Engineer: A tryptophan near the end of the target chain stands out in this site, alongside strands and short helices. The target is an HNH/ENDO VII family nuclease from Gammaproteobacteria, and the binder is a nanobody.

Target sequence: MPYLVKPLTPGTRFYVSSSGDTLDAKAFSRNSDFRVGVRDSVWADAVDANTGLVSDPLSGVVMDSTQPWDMGHRPGMEYWKERDSAINRWLDNRDVMTRKQFLDRMNDPSRYRPELPSSNRSHRGEDISNEFWK

Starting nanobody: EVQLVESGGGLVQPGGSLRLSCAASGFTFSSNRMAWFRQAPGKEREFVAESYGDRLLGYGASVVGRFTMSRDDSKNTVYLQMNSLRAEDTAVYYCAAPVRLSSGTFPVYWGQGTLVTVSS

Modelled complex:
């Protein structure tokens, strides 16, 4: 069976609370690309003040910005945790996030660190459970 | 072995109601995400409803307000109560579940489907 799940479009899917309130599910979906400058800021913030180098946090291997590298989430700042937090705020009607606030948070350079693609892939199994329905 | 078995499909008049069931086995059902999809002839499979644990329900725009998903963890079963049925609801309805395997893979399992026909 094909597993084609369409990208989330506004007005096509809604979360519904136990009280019957609805939320367009697009509100907490991620975009495919980071905003201009976010990747550069993540690299710059990772430069070690003593050595001038960027190293992969898992392997310790020195990285080269001209070679492939990934926007790794810092521990505890994974997309699925942020989405679940936003949904729970809405369900509890407490500190409810707007779409803009959510995207601003997802584009905050301080939430990321450069990782080698191989290191980023080693985290994949822990994060993928919440990506199914996009 | 993960299995999902839908039942409850049939022929119903416009404005009528049906309740579909999906019996699940072979995985920890409690709090696992469960979903309903449908596919009409010649069309792509369409999201209908989802349940993620006991707090979150999601619906497609074409069914919100008319369909209600529920679950009974004691029976490892999800339901789809379909009210105010329209001809456009005619489709094969599928139950689906993403299940994390011990291998680290996270496939989606599908039932065989149950046919719903809404016809005057």
């Amino acid at each position: 069976m094909p597993y084609l799940v369409k990208p989330l479009t506004p007005g096509t899917r809604f979360y519904v609370s136990s009280s019957g309130d609805t939320l367009d599910a697009k509100a907490f979906s991620r975009n495919s690309d980071f905003r201009v400058g976010v990747r550069d800021s993540v690299w710059a913030d990772a430069v070690d003040a003593n050595t001038g180098l960027v190293s992969d946090p898992l392997s310790g291997v020195v990285m080269d910005s001209t070679q492939p590298w990934d926007m790794g989430h810092r521990p505890g700042m994974e997309y699925w945790k942020e989405r679940d937090s936003a949904i729970n705020r809405w369900l509890d009607n407490r500190d409810v996030m707007t779409r803009k606030q959510f995207l601003d948070r997802m584009n905050d350079p301080s939430r990321y660190r450069p990782e080698l693609p191989s290191s980023n892939r080693s985290h994949r199994g822990e994060d993928i459970s919440n990506e199914f329905w996009k | 072995e993960v299995q999902l078995v839908e039942s409850g499909g049939g022929l119903v008049q416009p404005g009528g109601s049906l309740r579909l069931s999906c019996a699940a086995s072979g995985f920890t059902f409690s709090s696992n995400r469960m979903a309903w999809f449908r596919q009409a002839p010649g069309k792509e499979r369409e999201f209908v409803a989802e349940s993620y644990g006991d707090r979150l329900l999601g619906y497609g725009a074409s069914v919100v307000g008319r369909f209600t998903m529920s679950r009974d963890d004691s029976k490892n079963t999800v339901y789809l109560q379909m009210n105010s049925l329209r001809a456009e609801d005619t489709a094969v309805y599928y139950c689906a579940a993403p299940v994390r395997l011990s291998s680290g893979t996270f496939p989606v399992y599908w039932g065989q489907g149950t046919l719903v026909t809404v016809s005057s």

Analyst: Every structure and effect on binding here is a computed estimate, untested by experiment. Numbering runs sequentially along each chain, without an antibody scheme. Each trial makes substitutions in the parent sequence, meaning the best binder so far.

Engineer: How does p.Arg33Trp, in CDR1, affect the thermodynamic favourability of binding?

Analyst: It is predicted to go down. Arg33 rests against target Trp133, close to the like charge of target Arg83. Tryptophan removes that repulsion, but the variant cannot be placed reliably, so contacts don't explain the loss.

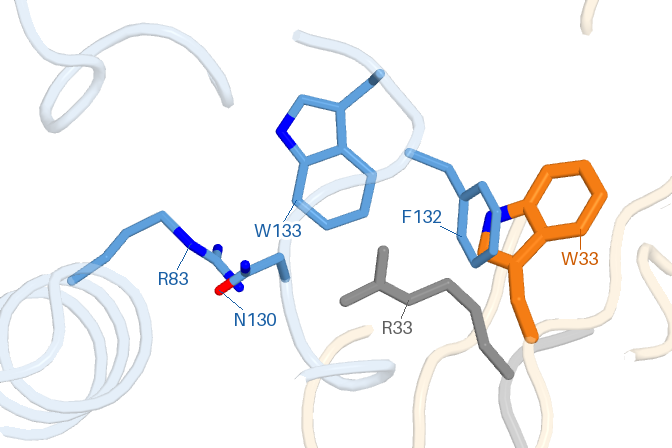
Position 33 under p.Arg33Trp, with the old side chain gray, the new one orange, and target Arg83, Asn130, Phe132 and Trp133 blue. Here and below, any dashes link polar atoms that lie close in one sampled model; the discussion ignores those that don't recur across predictions.

Engineer: Evaluate p.Tyr59Arg/p.Val108Gly against the parent sequence.

Analyst: It probably underperforms by a wide margin, with no dependable binding geometry. In CDR2, Tyr59 forms a backbone hydrogen bond with target Phe14 and leans on target Val16, while Val108 in CDR3 meets target Phe132. Either substitution could cost hydrophobic packing.

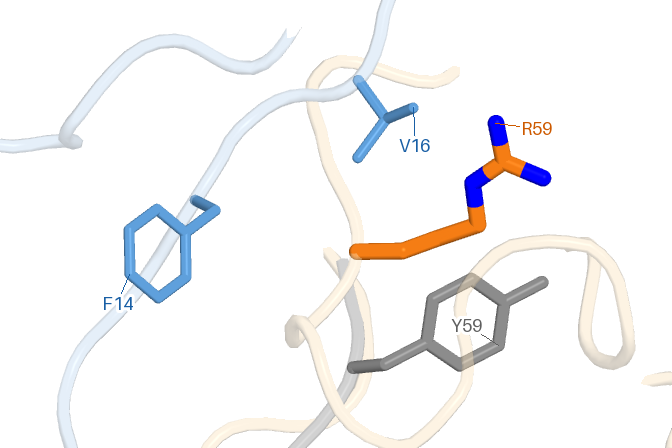
The p.Tyr59Arg substitution beside target Phe14 and Val16.

Engineer: Does p.Tyr52Leu, in CDR2, improve binding, or is it a liability?

Analyst: It improves predicted binding and enters the parent sequence. Both side chains only graze target Asp84, so their contacts don't account for the gain, though the binder does shift position.

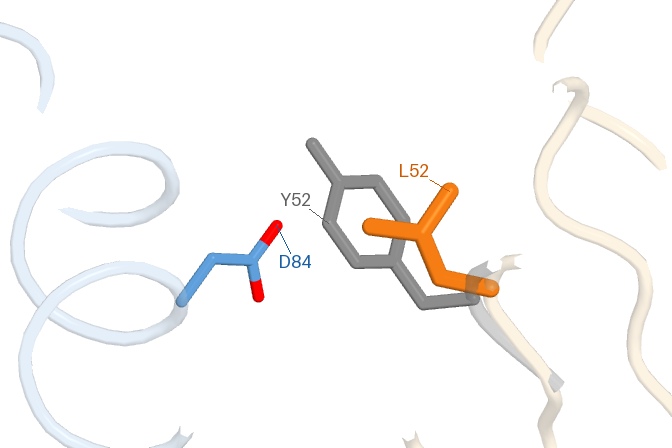
The p.Tyr52Leu substitution near target Asp84, with the old binder laid onto the new pose.

Engineer: What happens to the favourability of binding with p.Gly58Val, also in CDR2?

Analyst: It is computed to fall. Valine packs against target Arg13 and Tyr15, where glycine offers almost nothing. However, the binder moves: its Glu50 loses a salt bridge to target Arg13 and a hydrogen bond to target Tyr15, and its Arg33 loses a salt bridge to target Asp84. Those losses may outweigh the new packing, including some gained on target Trp133.

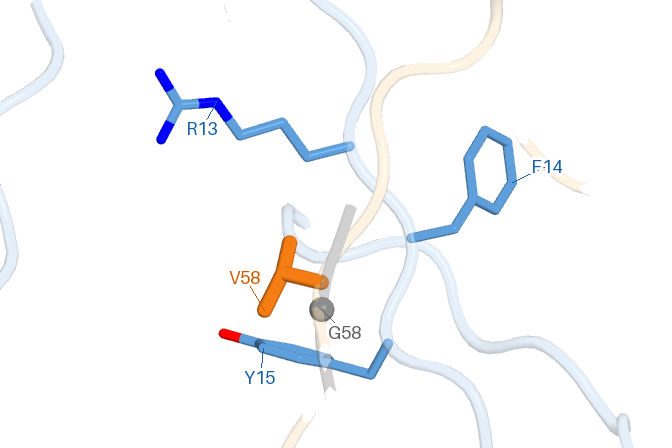
The p.Gly58Val substitution with target Arg13, Phe14 and Tyr15.

Engineer: How does p.Gly58Pro/p.Tyr59Arg/p.Arg100Tyr compare with the parent sequence?

Analyst: It probably does far worse, and no reliable complex emerges. Replacing Arg100 in CDR3 removes a like charge near target Lys81, but proline may distort the backbone where Tyr59 pairs with target Phe14. Arginine at 59 is again a suspect, though never tried alone.

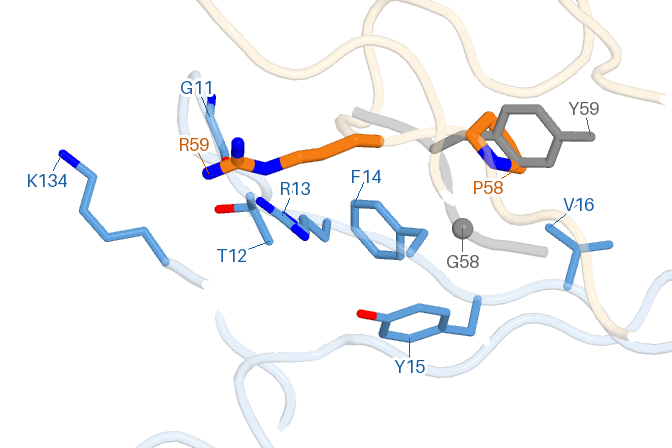
The p.Gly58Pro/p.Tyr59Arg pair near target Gly11 through Val16, with the variant laid onto the earlier pose.

Engineer: Is p.Leu56Ile/p.Gly58Val an improvement or a liability?

Analyst: A predicted improvement, and both substitutions are carried forward. In CDR2, Ile56 keeps leucine's contacts with target Tyr15 and Ile87 and adds target Asp84, while Val58 again covers target Arg13 and Tyr15. The pose shifts and sheds some polar contacts, but binder Glu50 keeps its salt bridge. Since Val58 alone does worse, isoleucine makes the difference in this pairing.

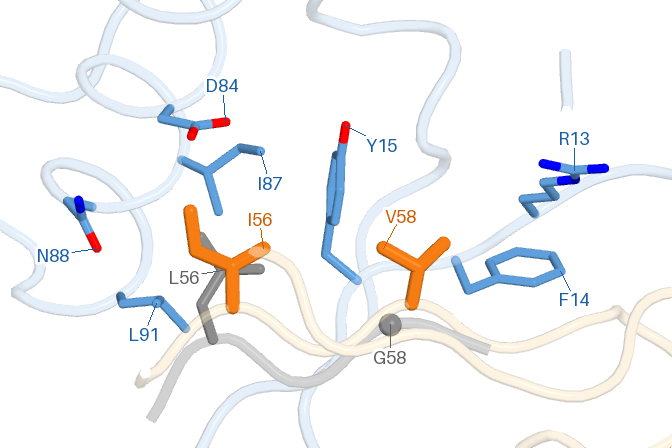
The p.Leu56Ile/p.Gly58Val pair with target Arg13, Tyr15, Asp84 and Ile87.

Engineer: How does favourability respond to p.Arg55Ala/p.Leu57Gln/p.Arg100Trp?

Analyst: It is expected to drop sharply. In CDR2, Arg55 gives up a salt bridge with target Asp92 and packing against target Leu91. Position 57 stays peripheral, and Trp100 gains contact with target Gly125. The salt bridge is a plausible cause, but this trial doesn't isolate it.

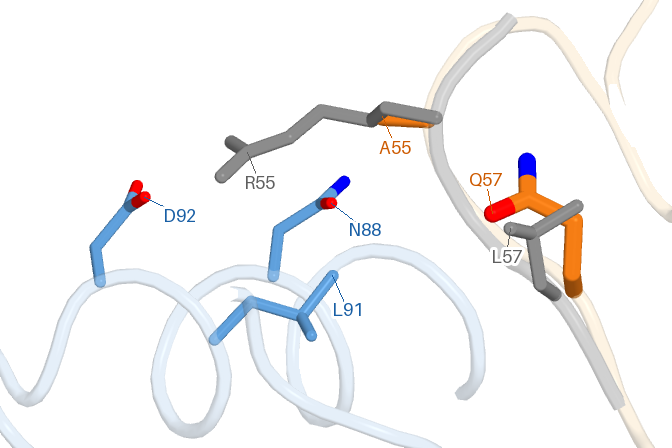
The p.Arg55Ala/p.Leu57Gln pair with target Asn88, Leu91 and Asp92.

Engineer: Weigh p.Arg33Asn/p.Leu52Phe/p.Leu57Phe against the parent sequence.

Analyst: It probably outperforms it, and becomes the new parent sequence. Phe52 lies against target Tyr15, Arg83 and Ile87, where leucine makes little contact. Asn33 gives up arginine's contacts with target Ser129 and Trp133 but removes the positive charge beside target Arg83. Phe57 remains at the margin. As the binder resettles, its Ile56 reaches target Asn88. No single substitution can take the credit.

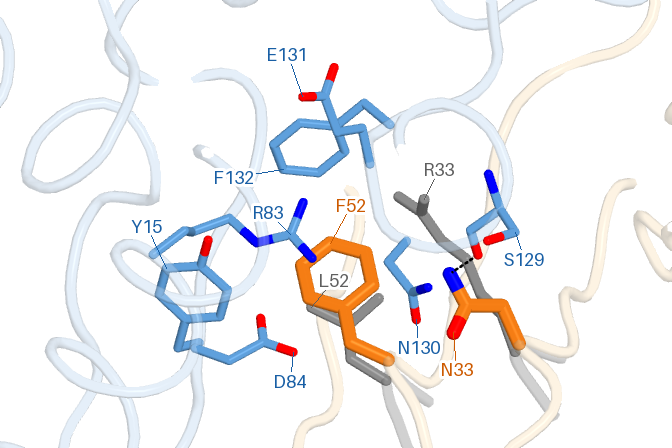
The p.Arg33Asn/p.Leu52Phe pair with target Tyr15, Arg83, Asp84 and Ser129.

Engineer: Does p.Phe52Thr help or hurt?

Analyst: It's a predicted liability. Threonine only brushes target Arg83 and Asp84, and binder Ile56 loses target Asn88. The ring seems to fill a space between the target's strand and helix that a small polar group cannot.

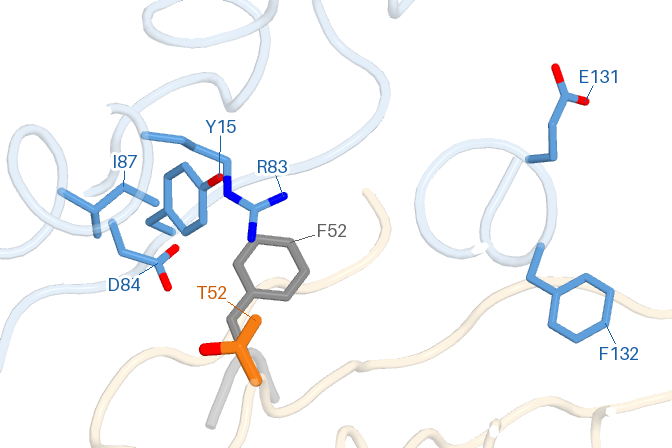
The p.Phe52Thr substitution among target Tyr15, Arg83, Asp84 and Ile87.

Engineer: Is binding more or less favourable with p.Phe57Gly?

Analyst: Less, by prediction. Neither residue does more than skim target Phe14 through Val16, yet binder Phe52 loses target Tyr15 and binder Ile56 loses target Asn88. Glycine's flexibility may loosen CDR2.

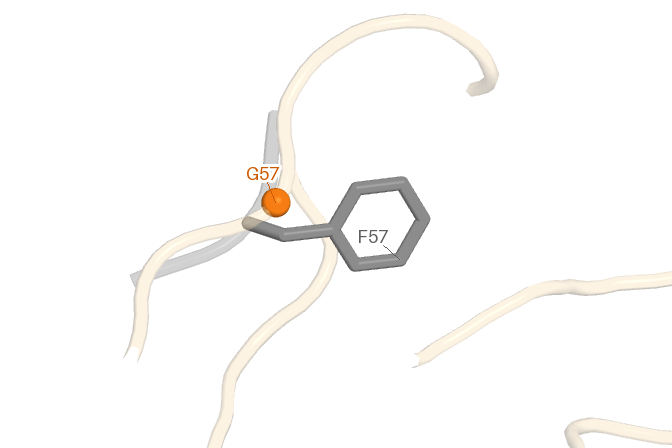
The p.Phe57Gly substitution, with no target residue close enough to draw.

Engineer: Evaluate p.Arg100Thr against the parent sequence.

Analyst: It probably matches it, so arginine stays. Arg100 hydrogen bonds to the backbone of target Gly125 and lies along target Glu126, whereas threonine scarcely reaches target Arg124. Those arginine contacts appear dispensable.

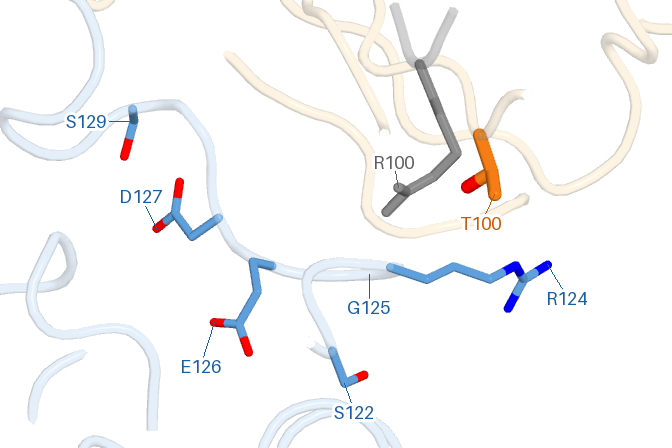
The p.Arg100Thr substitution near target Arg124, Gly125 and Glu126.

Engineer: Does p.Ile56Thr improve binding, or is it a liability?

Analyst: It's modelled as a liability. Threonine retains target Tyr15 and Ile87 but loses Asp84 and Asn88 on the target's helix. Both side chains branch at the beta carbon, so isoleucine's extra length and hydrophobicity probably matter.

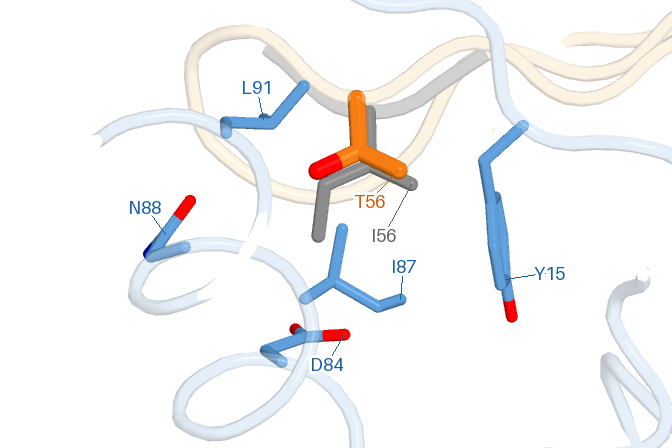
The p.Ile56Thr substitution with target Tyr15, Asp84, Ile87 and Asn88.

Engineer: How does p.Ile56Leu/p.Val108Trp affect favourability?

Analyst: It is predicted to fall steeply. The binder reorients, with Leu56 exchanging target Asp84 and Asn88 for target Phe132 and Trp133. Trp108 meets target Leu4 in place of Trp133, which binder Phe37 and Glu50 also lose. A bulky residue at 108 may crowd the target's tryptophan, though the two effects can't be separated.

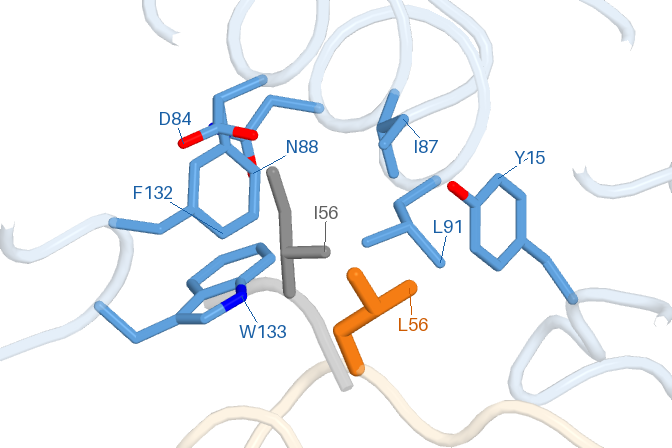
The p.Ile56Leu substitution with target Tyr15, Ile87, Phe132 and Trp133.

Engineer: How does p.Arg55Gln/p.Ala96Trp fare against the parent sequence?

Analyst: It probably underperforms. Gln55 keeps neither the salt bridge to target Asp92 nor the hydrogen bond to target Asn88. In CDR3, Ala96 touches target Trp133, but Trp96 meets target Ile128 and Ser129 instead, and binder Glu50 and Pro98 lose Trp133 as the pose changes. Lost charge and added bulk could both contribute.

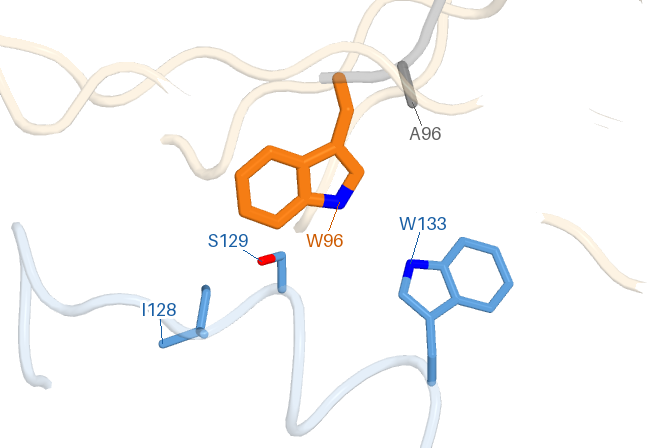
The p.Ala96Trp substitution beside target Ile128, Ser129 and Trp133.

Engineer: Is p.Ala96Gly a gain or a liability?

Analyst: Neither; it's predicted to be neutral, and alanine stays. Glycine hardly reaches target Trp133, suggesting that alanine's methyl contact is worth little.

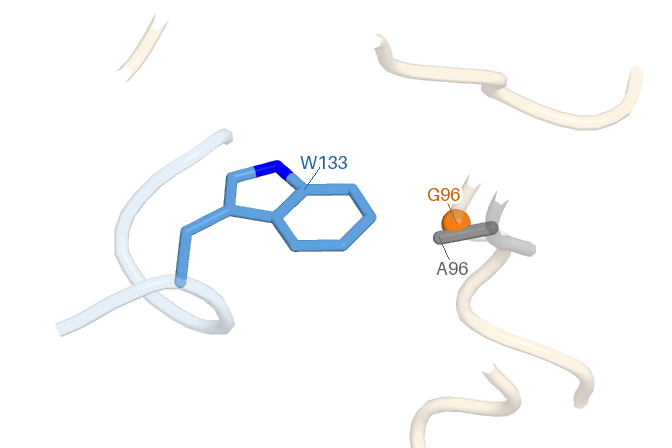
The p.Ala96Gly substitution beside target Trp133.

Engineer: Which way does p.Phe52Ala/p.Pro98Thr move the favourability of binding?

Analyst: Down, according to the prediction. Alanine forfeits the ring's packing against target Tyr15, Arg83 and Ile87, much as threonine does. In the shifted complex, CDR3 position 98 trades target Trp133 for Phe132, and binder Ala96 and Val108 lose that tryptophan too. Both patches are disturbed, so either substitution may be responsible.

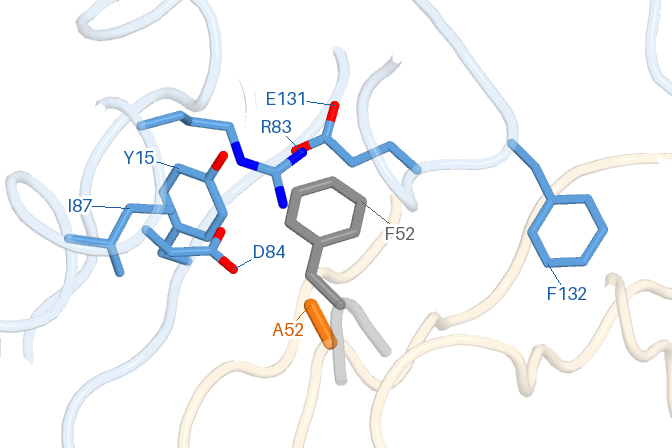
The p.Phe52Ala substitution among target Tyr15, Arg83, Asp84 and Ile87.

Engineer: Compare p.Phe57Ile/p.Val58Gly/p.Phe106Tyr with the parent sequence.

Analyst: It probably falls far short. Position 57 remains marginal, while Gly58 loses valine's packing across target Arg13, Phe14 and Tyr15. In CDR3, Tyr106 keeps target Gly125 and Ser129 but swaps hydrophobic Ile128 for Glu126. Binder Ala96, Pro98 and Val108 all part from target Trp133. The loss of nonpolar contact may explain the result, but it can't be pinned on one substitution.

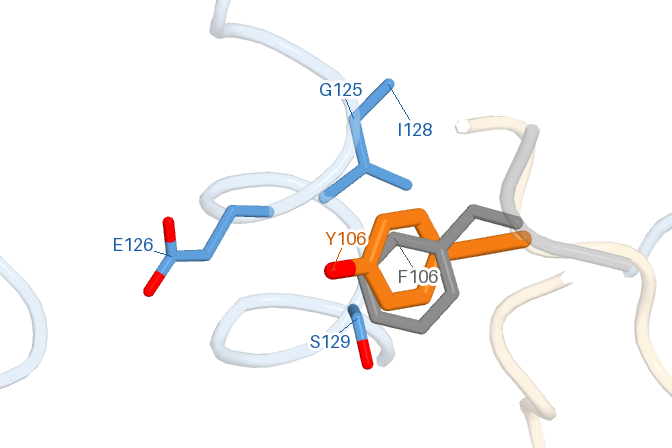
The p.Phe106Tyr substitution with target Gly125, Glu126, Ile128 and Ser129.

Engineer: Does p.Ile56Phe/p.Val108Ile improve binding, or is it a liability?

Analyst: It's a large predicted liability. Phe56 keeps target Tyr15, Asp84 and Ile87 but loses Asn88, and Ile108 adds target Phe132 to its Trp133 contact. The binder shifts, its Phe52 leaves target Tyr15 and Ile87, and its Arg55 trades the hydrogen bond to target Asn88 for a salt bridge to target Asp84. The rings at 52 and 56 may compete for space, although Ile108 could contribute.

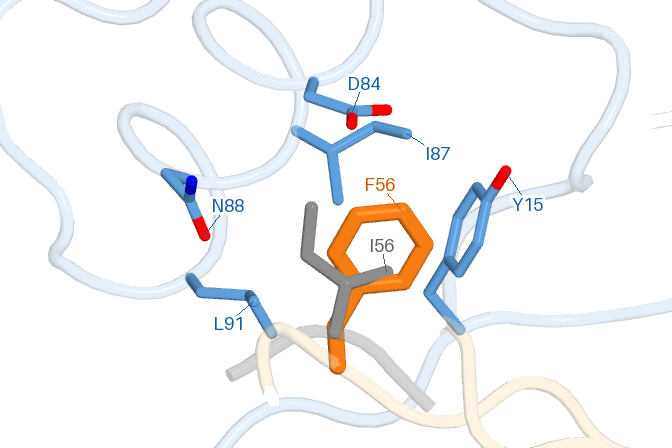
The p.Ile56Phe substitution with target Tyr15, Asp84, Ile87 and Asn88.

Engineer: Which design comes out best overall?

Analyst: The one carrying p.Arg33Asn/p.Tyr52Phe/p.Leu56Ile/p.Leu57Phe/p.Gly58Val relative to the start. It is predicted to bind far better than the starting nanobody, with a confidently modelled interface.

Final sequence: EVQLVESGGGLVQPGGSLRLSCAASGFTFSSNNMAWFRQAPGKEREFVAESFGDRIFVYGASVVGRFTMSRDDSKNTVYLQMNSLRAEDTAVYYCAAPVRLSSGTFPVYWGQGTLVTVSS

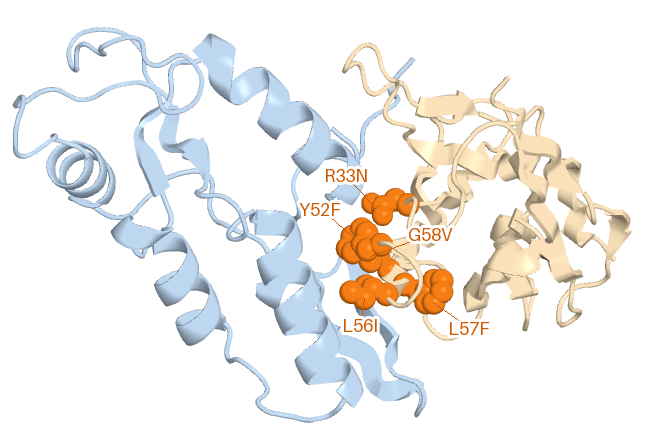
The whole final complex, with the target pale blue, the binder pale orange and side chains that differ from the start as orange spheres.

Engineer: What does this target want from a binder?

Analyst: The predictions favour a CDR2 that fits closely against target Tyr15 and the neighbouring helix: phenylalanine at 52, isoleucine at 56 and, together with that isoleucine, valine at 58. Arg55 complements target Asp92, while binder Tyr59 and Ala61 pair their backbones with target Phe14 and Thr12.

They also favour keeping target Trp133 enclosed by binder Ala35, Phe37, Glu50, Ala96, Pro98 and Val108, with binder Phe106 against target Ile128. Glycine at 96 and threonine at 100 are tolerated.

They disfavour tryptophan at 33, small residues at 52, threonine at 56 and glycine at 57. Less certainly, because the evidence comes from combined substitutions, they argue against losing the charge at 55, placing arginine at 59, or adding bulk at 56, 96 or 108.